User: The target is a DUF6455 domain-containing protein from Methyloceanibacter.

Target sequence: MPNSRLLWPTREELRQRYELMDRMMETRGVDVLAALRVDGGLAFIEARAKCRYCQHEGVCRHWLASEGQRGPADFCPNAAFFKSLIES

Starting nanobody, numbered sequentially: EVQLVESGGGLVQPGGSLRLSCTASGMISSLNVMGWYRQAPGNQRELAATILTSGYTVYADSVKGRFTISRDKNTVYLQMNSLKPEDTAVYYCHLEQGTGGIYNPQYWGQGTQVTVSS

All structures and binding effects discussed here are computed predictions, not measurements.

The starting nanobody is our template. Its Val58, in CDR2, rests against the target's Gln55. Does Val58 to Asn hurt binding?

Reply: No, predicted binding is essentially unchanged. Asn keeps that contact and adds a hydrogen bond to the backbone of target Tyr53, perhaps just repaying the cost of shedding water. The template stays.

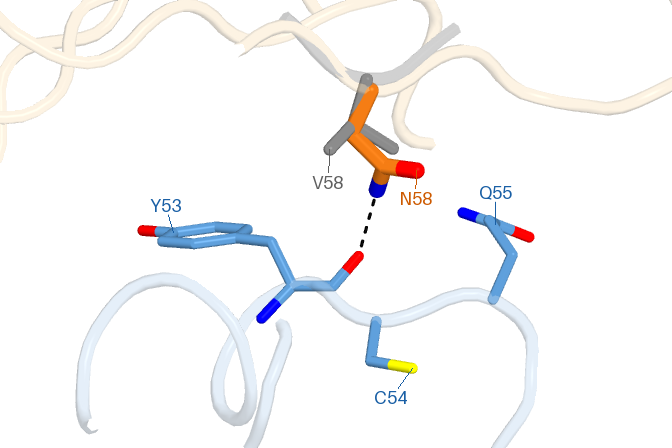
Val58 to Asn beside target Tyr53, Cys54 and Gln55, with the old side chain gray, the new one orange and target residues blue. These views use one predicted model apiece and draw its polar contacts as dashes; some don't hold up in repeat predictions, and the text doesn't count them.

User: Thr50 in CDR2 touches target Tyr53, and Ile102 in CDR3 touches target Tyr18. Is binding preserved, improved or reduced following Thr50 to Gly and Ile102 to Val?

Reply: Reduced, in the prediction, and no reliable bound arrangement emerges. Both mutations trim side chains lying against aromatic rings, which may loosen the packing, but either could be responsible.

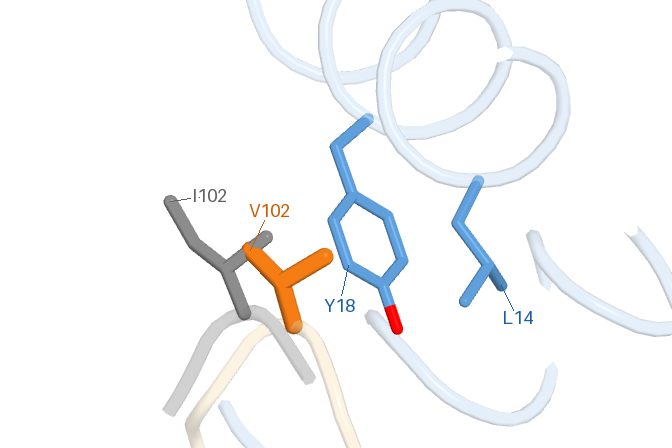
Ile102 to Val, with target Leu14 and Tyr18.

User: Leu52 in CDR2 lies on target Glu46 and Ala49, while Gly101 in CDR3 grazes target Tyr18. Does changing both to Gln strengthen binding?

Reply: No, predicted binding gets weaker, and the nanobody's placement becomes uncertain. A polar amide may suit the surface around target Ala49 poorly, or Gln101 may crowd the loop.

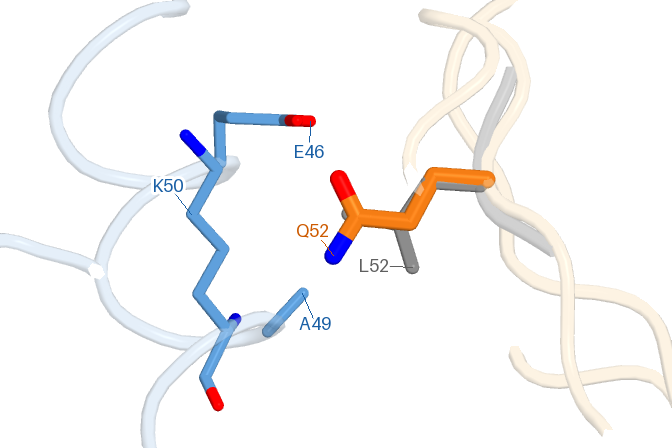
Leu52 to Gln, overlaid on the template's pose, with target Glu46, Ala49 and Lys50.

User: Glu96 in CDR3 forms a salt bridge with target Arg52 and a hydrogen bond with target Tyr53. Does Glu96 to Tyr, together with Leu52 to Arg, improve binding?

Reply: No, it makes predicted binding worse, with no convincing complex. Tyr cannot form the salt bridge, and Arg puts a charge where Leu offered hydrophobic packing. Both are plausible causes.

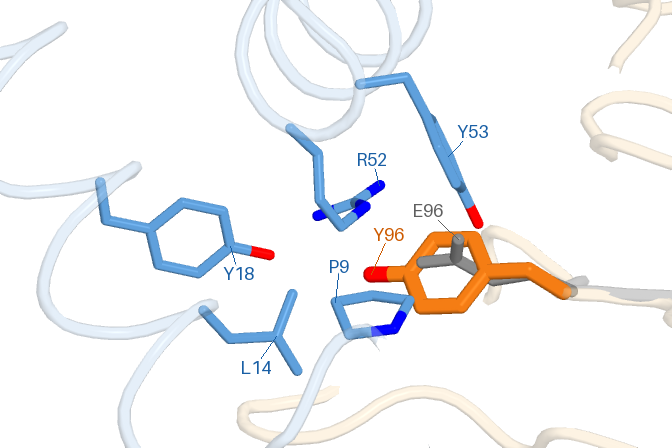
Glu96 to Tyr, overlaid on the template's pose, with target Tyr18, Arg52 and Tyr53.

User: Does Leu52 to Arg alone, at that contact with target Glu46 and Ala49, hurt binding?

Reply: Yes, it is predicted to hurt badly, again leaving no dependable pose. Although target Glu46 offers an opposite charge, target Lys50 is also close. Together with the Gln mutant, this suggests the site prefers a compact hydrophobic side chain. The template is still the starting design.

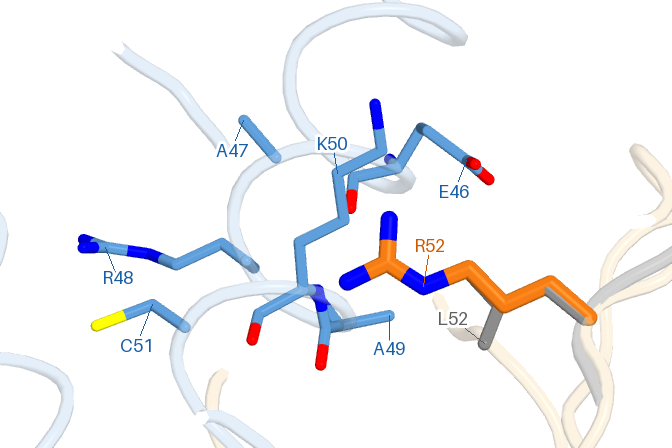
Leu52 to Arg, overlaid on the template's pose, with target Glu46, Ala49 and Lys50.

User: Asn32 in CDR1 has no lasting target contact, and Gly100 in CDR3 only brushes target Ile45. What happens to binding following Asn32 to Thr and Gly100 to Phe?

Reply: It is predicted to improve. Thr32 makes no stable contact either, but Phe100 covers target Gly41, Phe44 and Ile45, and its backbone hydrogen-bonds to target Arg48. The nanobody's Tyr56 also reaches target Pro77. Burying a hydrophobic patch is the likeliest explanation, though Thr32 could help indirectly. This mutant becomes the template.

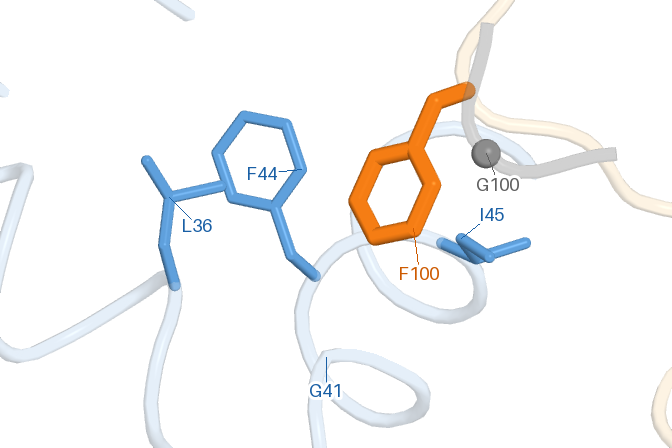
Gly100 to Phe, with target Gly41, Phe44 and Ile45.

User: Ser54 in CDR2 hydrogen-bonds to target Glu46, and Ile102 now leans on target Arg15. Do Ser54 to Ile and Ile102 to Met strengthen binding?

Reply: No, modelled binding gets weaker. Met102 lies against target Tyr18, and the nanobody's Phe100 loses target Phe44. Ile54 touches target Glu46 but cannot donate a side-chain hydrogen bond, a possible cause of the drop.

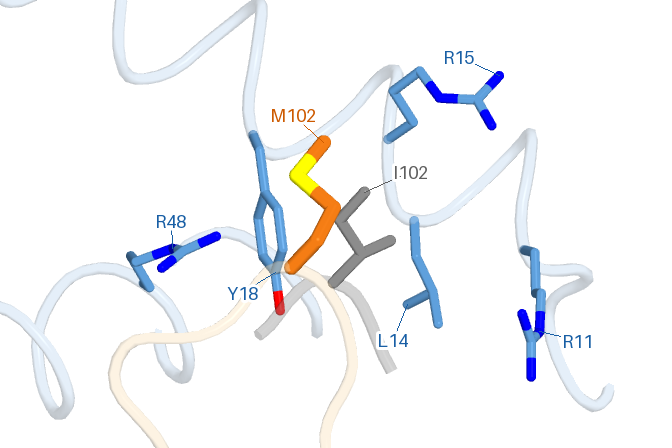
Ile102 to Met, with target Leu14, Arg15 and Tyr18.

User: Val33 in CDR1 contacts target Tyr53, and Gly98 in CDR3 skims target Ile45. Does changing both to Leu improve binding?

Reply: No, the predicted effect is roughly neutral. Leu33 stays on target Tyr53 and Leu98 reaches target Ala49. The nanobody's Tyr37, Leu47 and Val58 gain contact with target Tyr53 while its Thr50 loses it, so gains and losses may cancel. Neither mutation is kept.

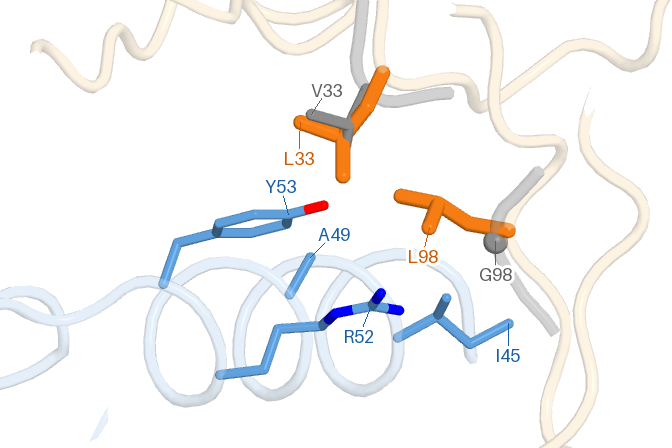
Val33 to Leu and Gly98 to Leu, with target Ile45, Ala49 and Tyr53.

User: In CDR3, Gly98 makes only glancing contact with target Ile45, Gly101 with target Tyr18 and Arg48, and Asn104 with target Tyr18 and Arg52. Do Gly98 to Arg, Gly101 to Ala and Asn104 to Pro hurt binding?

Reply: No, they are predicted to help. Arg98 lies across target Leu42 and Ile45, Pro104 meets target Arg52, and Ala101 just grazes target Arg48. The nanobody's Ile102 gains a backbone hydrogen bond to target Tyr18, although its Leu31 loses contacts. Replacing two glycines and adding a proline may also stiffen the loop. No single mutation can be credited, and all three enter the template.

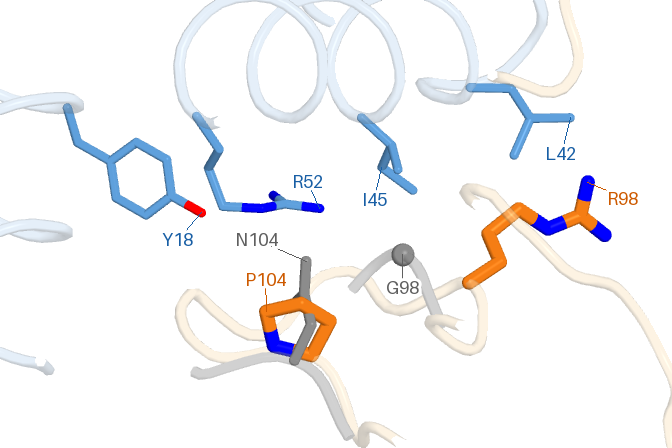
Gly98 to Arg and Asn104 to Pro, with target Tyr18, Leu42, Ile45 and Arg52.

User: His94 in CDR3 sits against target Trp8, and Arg98 against target Leu42 and Ile45. Is binding preserved, improved or reduced following His94 to Phe and Arg98 to Leu?

Reply: Preserved, according to the prediction. The pose shifts, with Phe94 on target Tyr53 and Leu98 on target Ala49, while the framework loses some contacts with target Leu6 and Leu7 and gains another. This looks like an even trade, and the template stays.

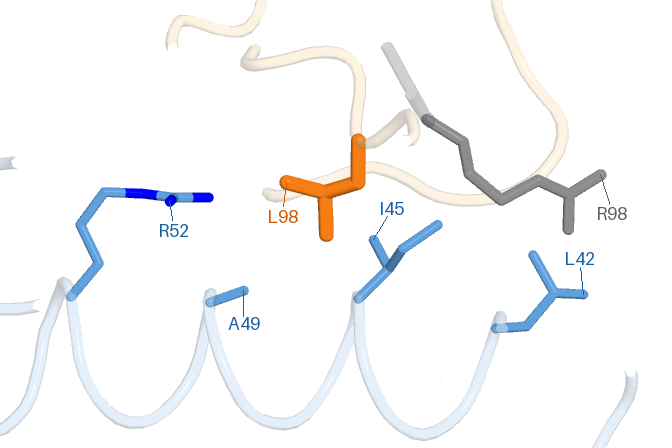
Arg98 to Leu, with target Leu42, Ile45 and Ala49.

User: Phe100 covers target Gly41 and Ile45, with its backbone bonded to target Arg48, and Pro104 touches target Arg52. Do Phe100 to His and Pro104 to Ile strengthen binding?

Reply: No, predicted binding gets much weaker, and no trustworthy pose is found. His is more polar than Phe and may suit the hydrophobic patch poorly, while losing Pro could relax the loop. Their shares can't be separated.

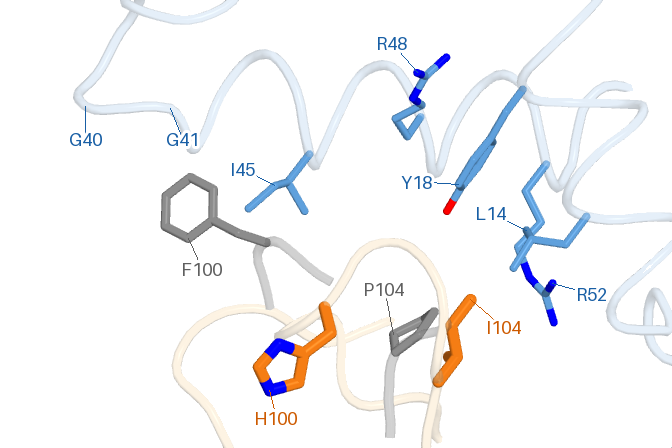
Phe100 to His and Pro104 to Ile, with target Gly41, Ile45, Arg48 and Arg52.

User: Val33 touches target Tyr53, and Tyr56 in CDR2 lies on target Lys50 and Pro77. Do Val33 to Ala and Tyr56 to Trp improve binding?

Reply: Yes, in the model. Both keep their partners, but the pose shifts. The nanobody's Leu52 trades target Glu46 for Tyr53, and its framework Arg45 replaces its Leu47 against target Leu6. The broader Trp ring may cover Lys50 and Pro77 better, or the smaller Ala may let the nanobody settle differently. Both join the template.

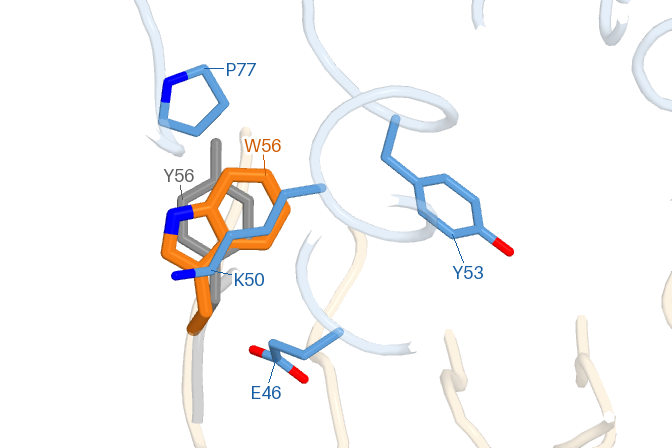
Tyr56 to Trp, with target Lys50, Tyr53 and Pro77.

User: Ala101 scarcely reaches target Arg48. Does Ala101 to Ser hurt binding?

Reply: No, computed binding is essentially unchanged. Ser has no persistent target contact, so the added hydroxyl probably just faces water. Ala stays.

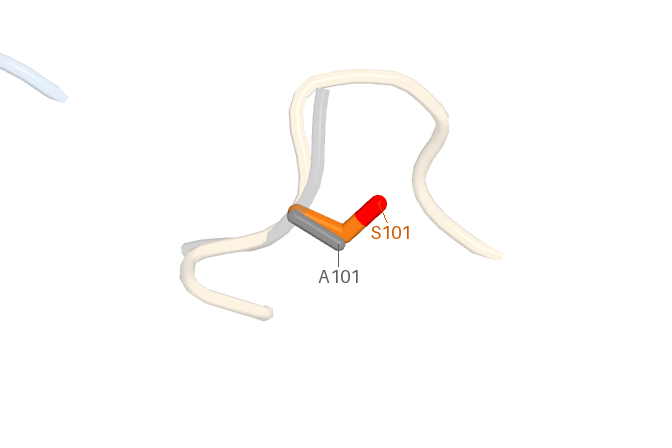
Ala101 to Ser, with no target residue close enough to draw.

User: Ser54 hydrogen-bonds to target Glu46, Glu96 bonds to target Arg52 and Tyr53, and Pro104 now only brushes target Tyr18 and Arg52. How does binding fare following Ser54 to Arg, Glu96 to Asn and Pro104 to Ser?

Reply: It is sharply reduced in the prediction. The pose shifts, and Arg54 forms a salt bridge with target Asp39 while touching target Leu42 and Glu46. Asn96 hardly reaches its former partners, and Ser104 has no stable contact. The new salt bridge apparently cannot replace the lost polar bonds, though any of the three mutations may contribute.

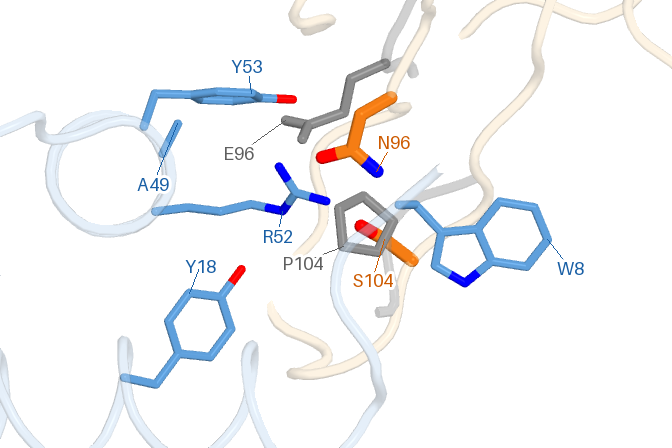
Glu96 to Asn and Pro104 to Ser, with target Tyr18, Arg52 and Tyr53.

User: Ile102 rests on target Tyr18 and hydrogen-bonds to it through the backbone. Does Ile102 to Met alone strengthen binding?

Reply: No, predicted binding stays about the same, so Ile remains. Met preserves both interactions. This points toward Ser54 to Ile as the cause of the earlier pair's drop, although the template has changed since.

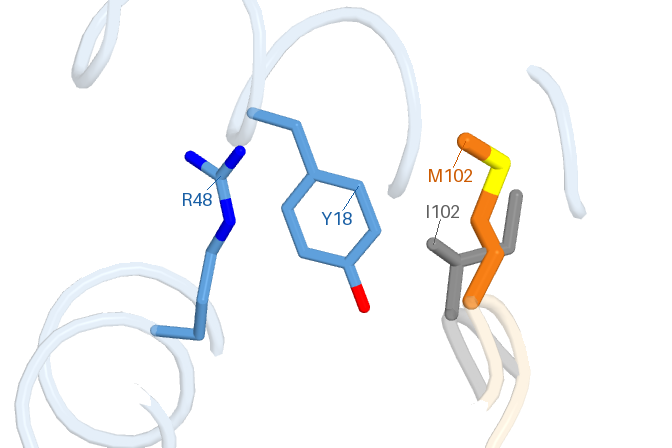
Ile102 to Met, with target Tyr18 and Arg48.

User: Gln106 in CDR3 touches and hydrogen-bonds to target Trp8. Does Gln106 to Leu, with Ile102 to Phe at target Tyr18, improve binding?

Reply: No, it's roughly neutral in the model. Phe102 keeps the Tyr18 interactions and extends to target Leu14 and Arg15, while Leu106 gives up Trp8 for target Pro9. Extra packing may offset the lost hydrogen bond. Neither is carried forward.

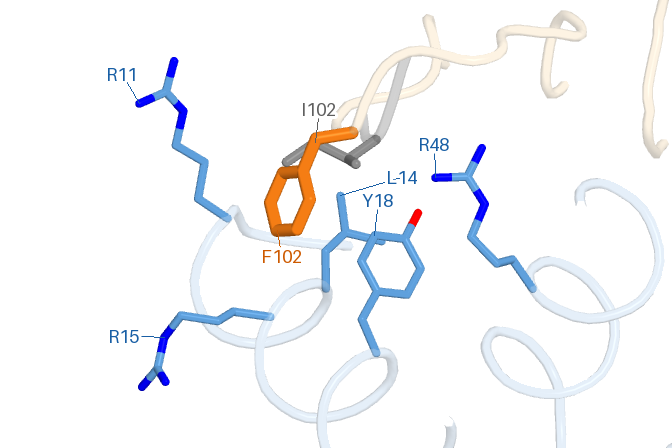
Ile102 to Phe, with target Leu14, Arg15 and Tyr18.

User: His94 now contacts both target Trp8 and Tyr53. Does His94 to Met hurt binding?

Reply: No, it is predicted to help. Met94 lies against target Tyr53, and the framework's Leu47 now meets both aromatic residues, though the nanobody's Ala33 loses Tyr53. A flexible, nonpolar side chain may fit here better than a rigid ring, consistent with the lack of gain from the mutant containing Phe94. This becomes the template.

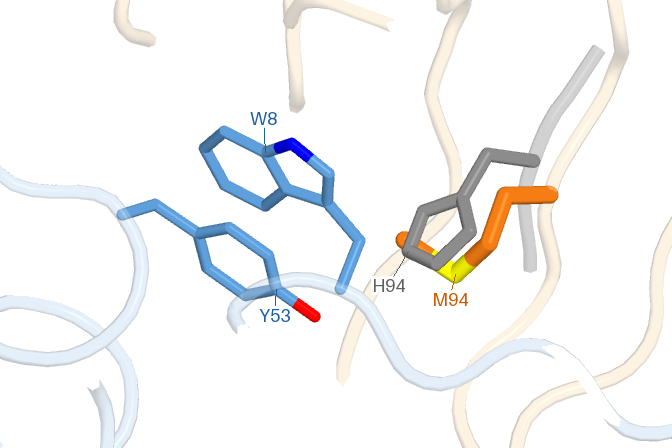
His94 to Met, with target Trp8 and Tyr53.

User: Ser54 bonds to target Glu46. In CDR3, Thr99 grazes target Ile45 and Arg48, and Tyr103 lies on target Leu7, Arg11 and Leu14. Is binding preserved, improved or reduced following Ser54 to Val, Thr99 to His and Tyr103 to Met?

Reply: Greatly reduced, as modelled. Val54 touches target Glu46 without the hydrogen bond, His99 only skims target Ile45, and Met103 loses target Leu7. The pose shifts, pulling the nanobody's Leu47 off target Trp8 and Tyr53 and breaking its Gln106 bond to the Trp8 backbone. Losing the Ser hydroxyl and the Tyr ring probably matters, but neither is isolated.

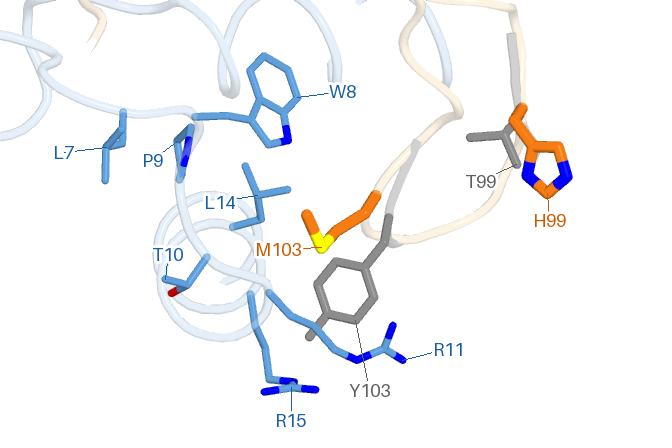
Thr99 to His and Tyr103 to Met, with target Leu7, Arg11 and Leu14.

User: Which design is best overall, and what does this target want from a binder?

Reply: The best is the template carrying Asn32 to Thr, Val33 to Ala, Tyr56 to Trp, His94 to Met, Gly98 to Arg, Gly100 to Phe, Gly101 to Ala and Asn104 to Pro. It is predicted to bind far better than the start, with a confidently modelled interface.

Its sequence: EVQLVESGGGLVQPGGSLRLSCTASGMISSLTAMGWYRQAPGNQRELAATILTSGWTVYADSVKGRFTISRDKNTVYLQMNSLKPEDTAVYYCMLEQRTFAIYPPQYWGQGTQVTVSS

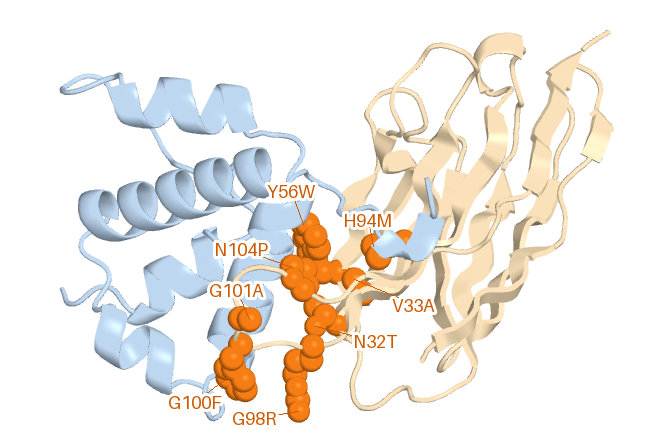
The whole final complex, with the target pale blue, the nanobody pale orange and side chains that differ from the start as orange spheres.

The predictions favor nonpolar packing around target Tyr53 and Ala49, supplied by the nanobody's Leu47, Leu52 and Met94, and a broad aromatic at its position 56 over target Lys50 and Pro77. They favor a well-packed CDR3, with Arg98 and Phe100 over target Ile45, a sizeable hydrophobic residue at 102 on target Tyr18, Tyr103 on target Leu7, Arg11 and Leu14, and Pro104 by target Arg52. Framework residues, including Arg45 and Trp108, hold the target's N-terminal stretch through Trp8.

Two polar anchors on the nanobody look worth keeping: acidic Glu96 for target Arg52 and Tyr53, and the small hydrogen-bond donor Ser54 for target Glu46. Every mutant replacing either has weaker predicted binding, though always alongside other mutations. Nanobody positions 58 and 101 tolerate small polar replacements. The predictions argue most directly against Arg at nanobody position 52, and more tentatively against Gln there, trimming Thr50 and Ile102 together, or giving up Phe100, Tyr103 or Pro104.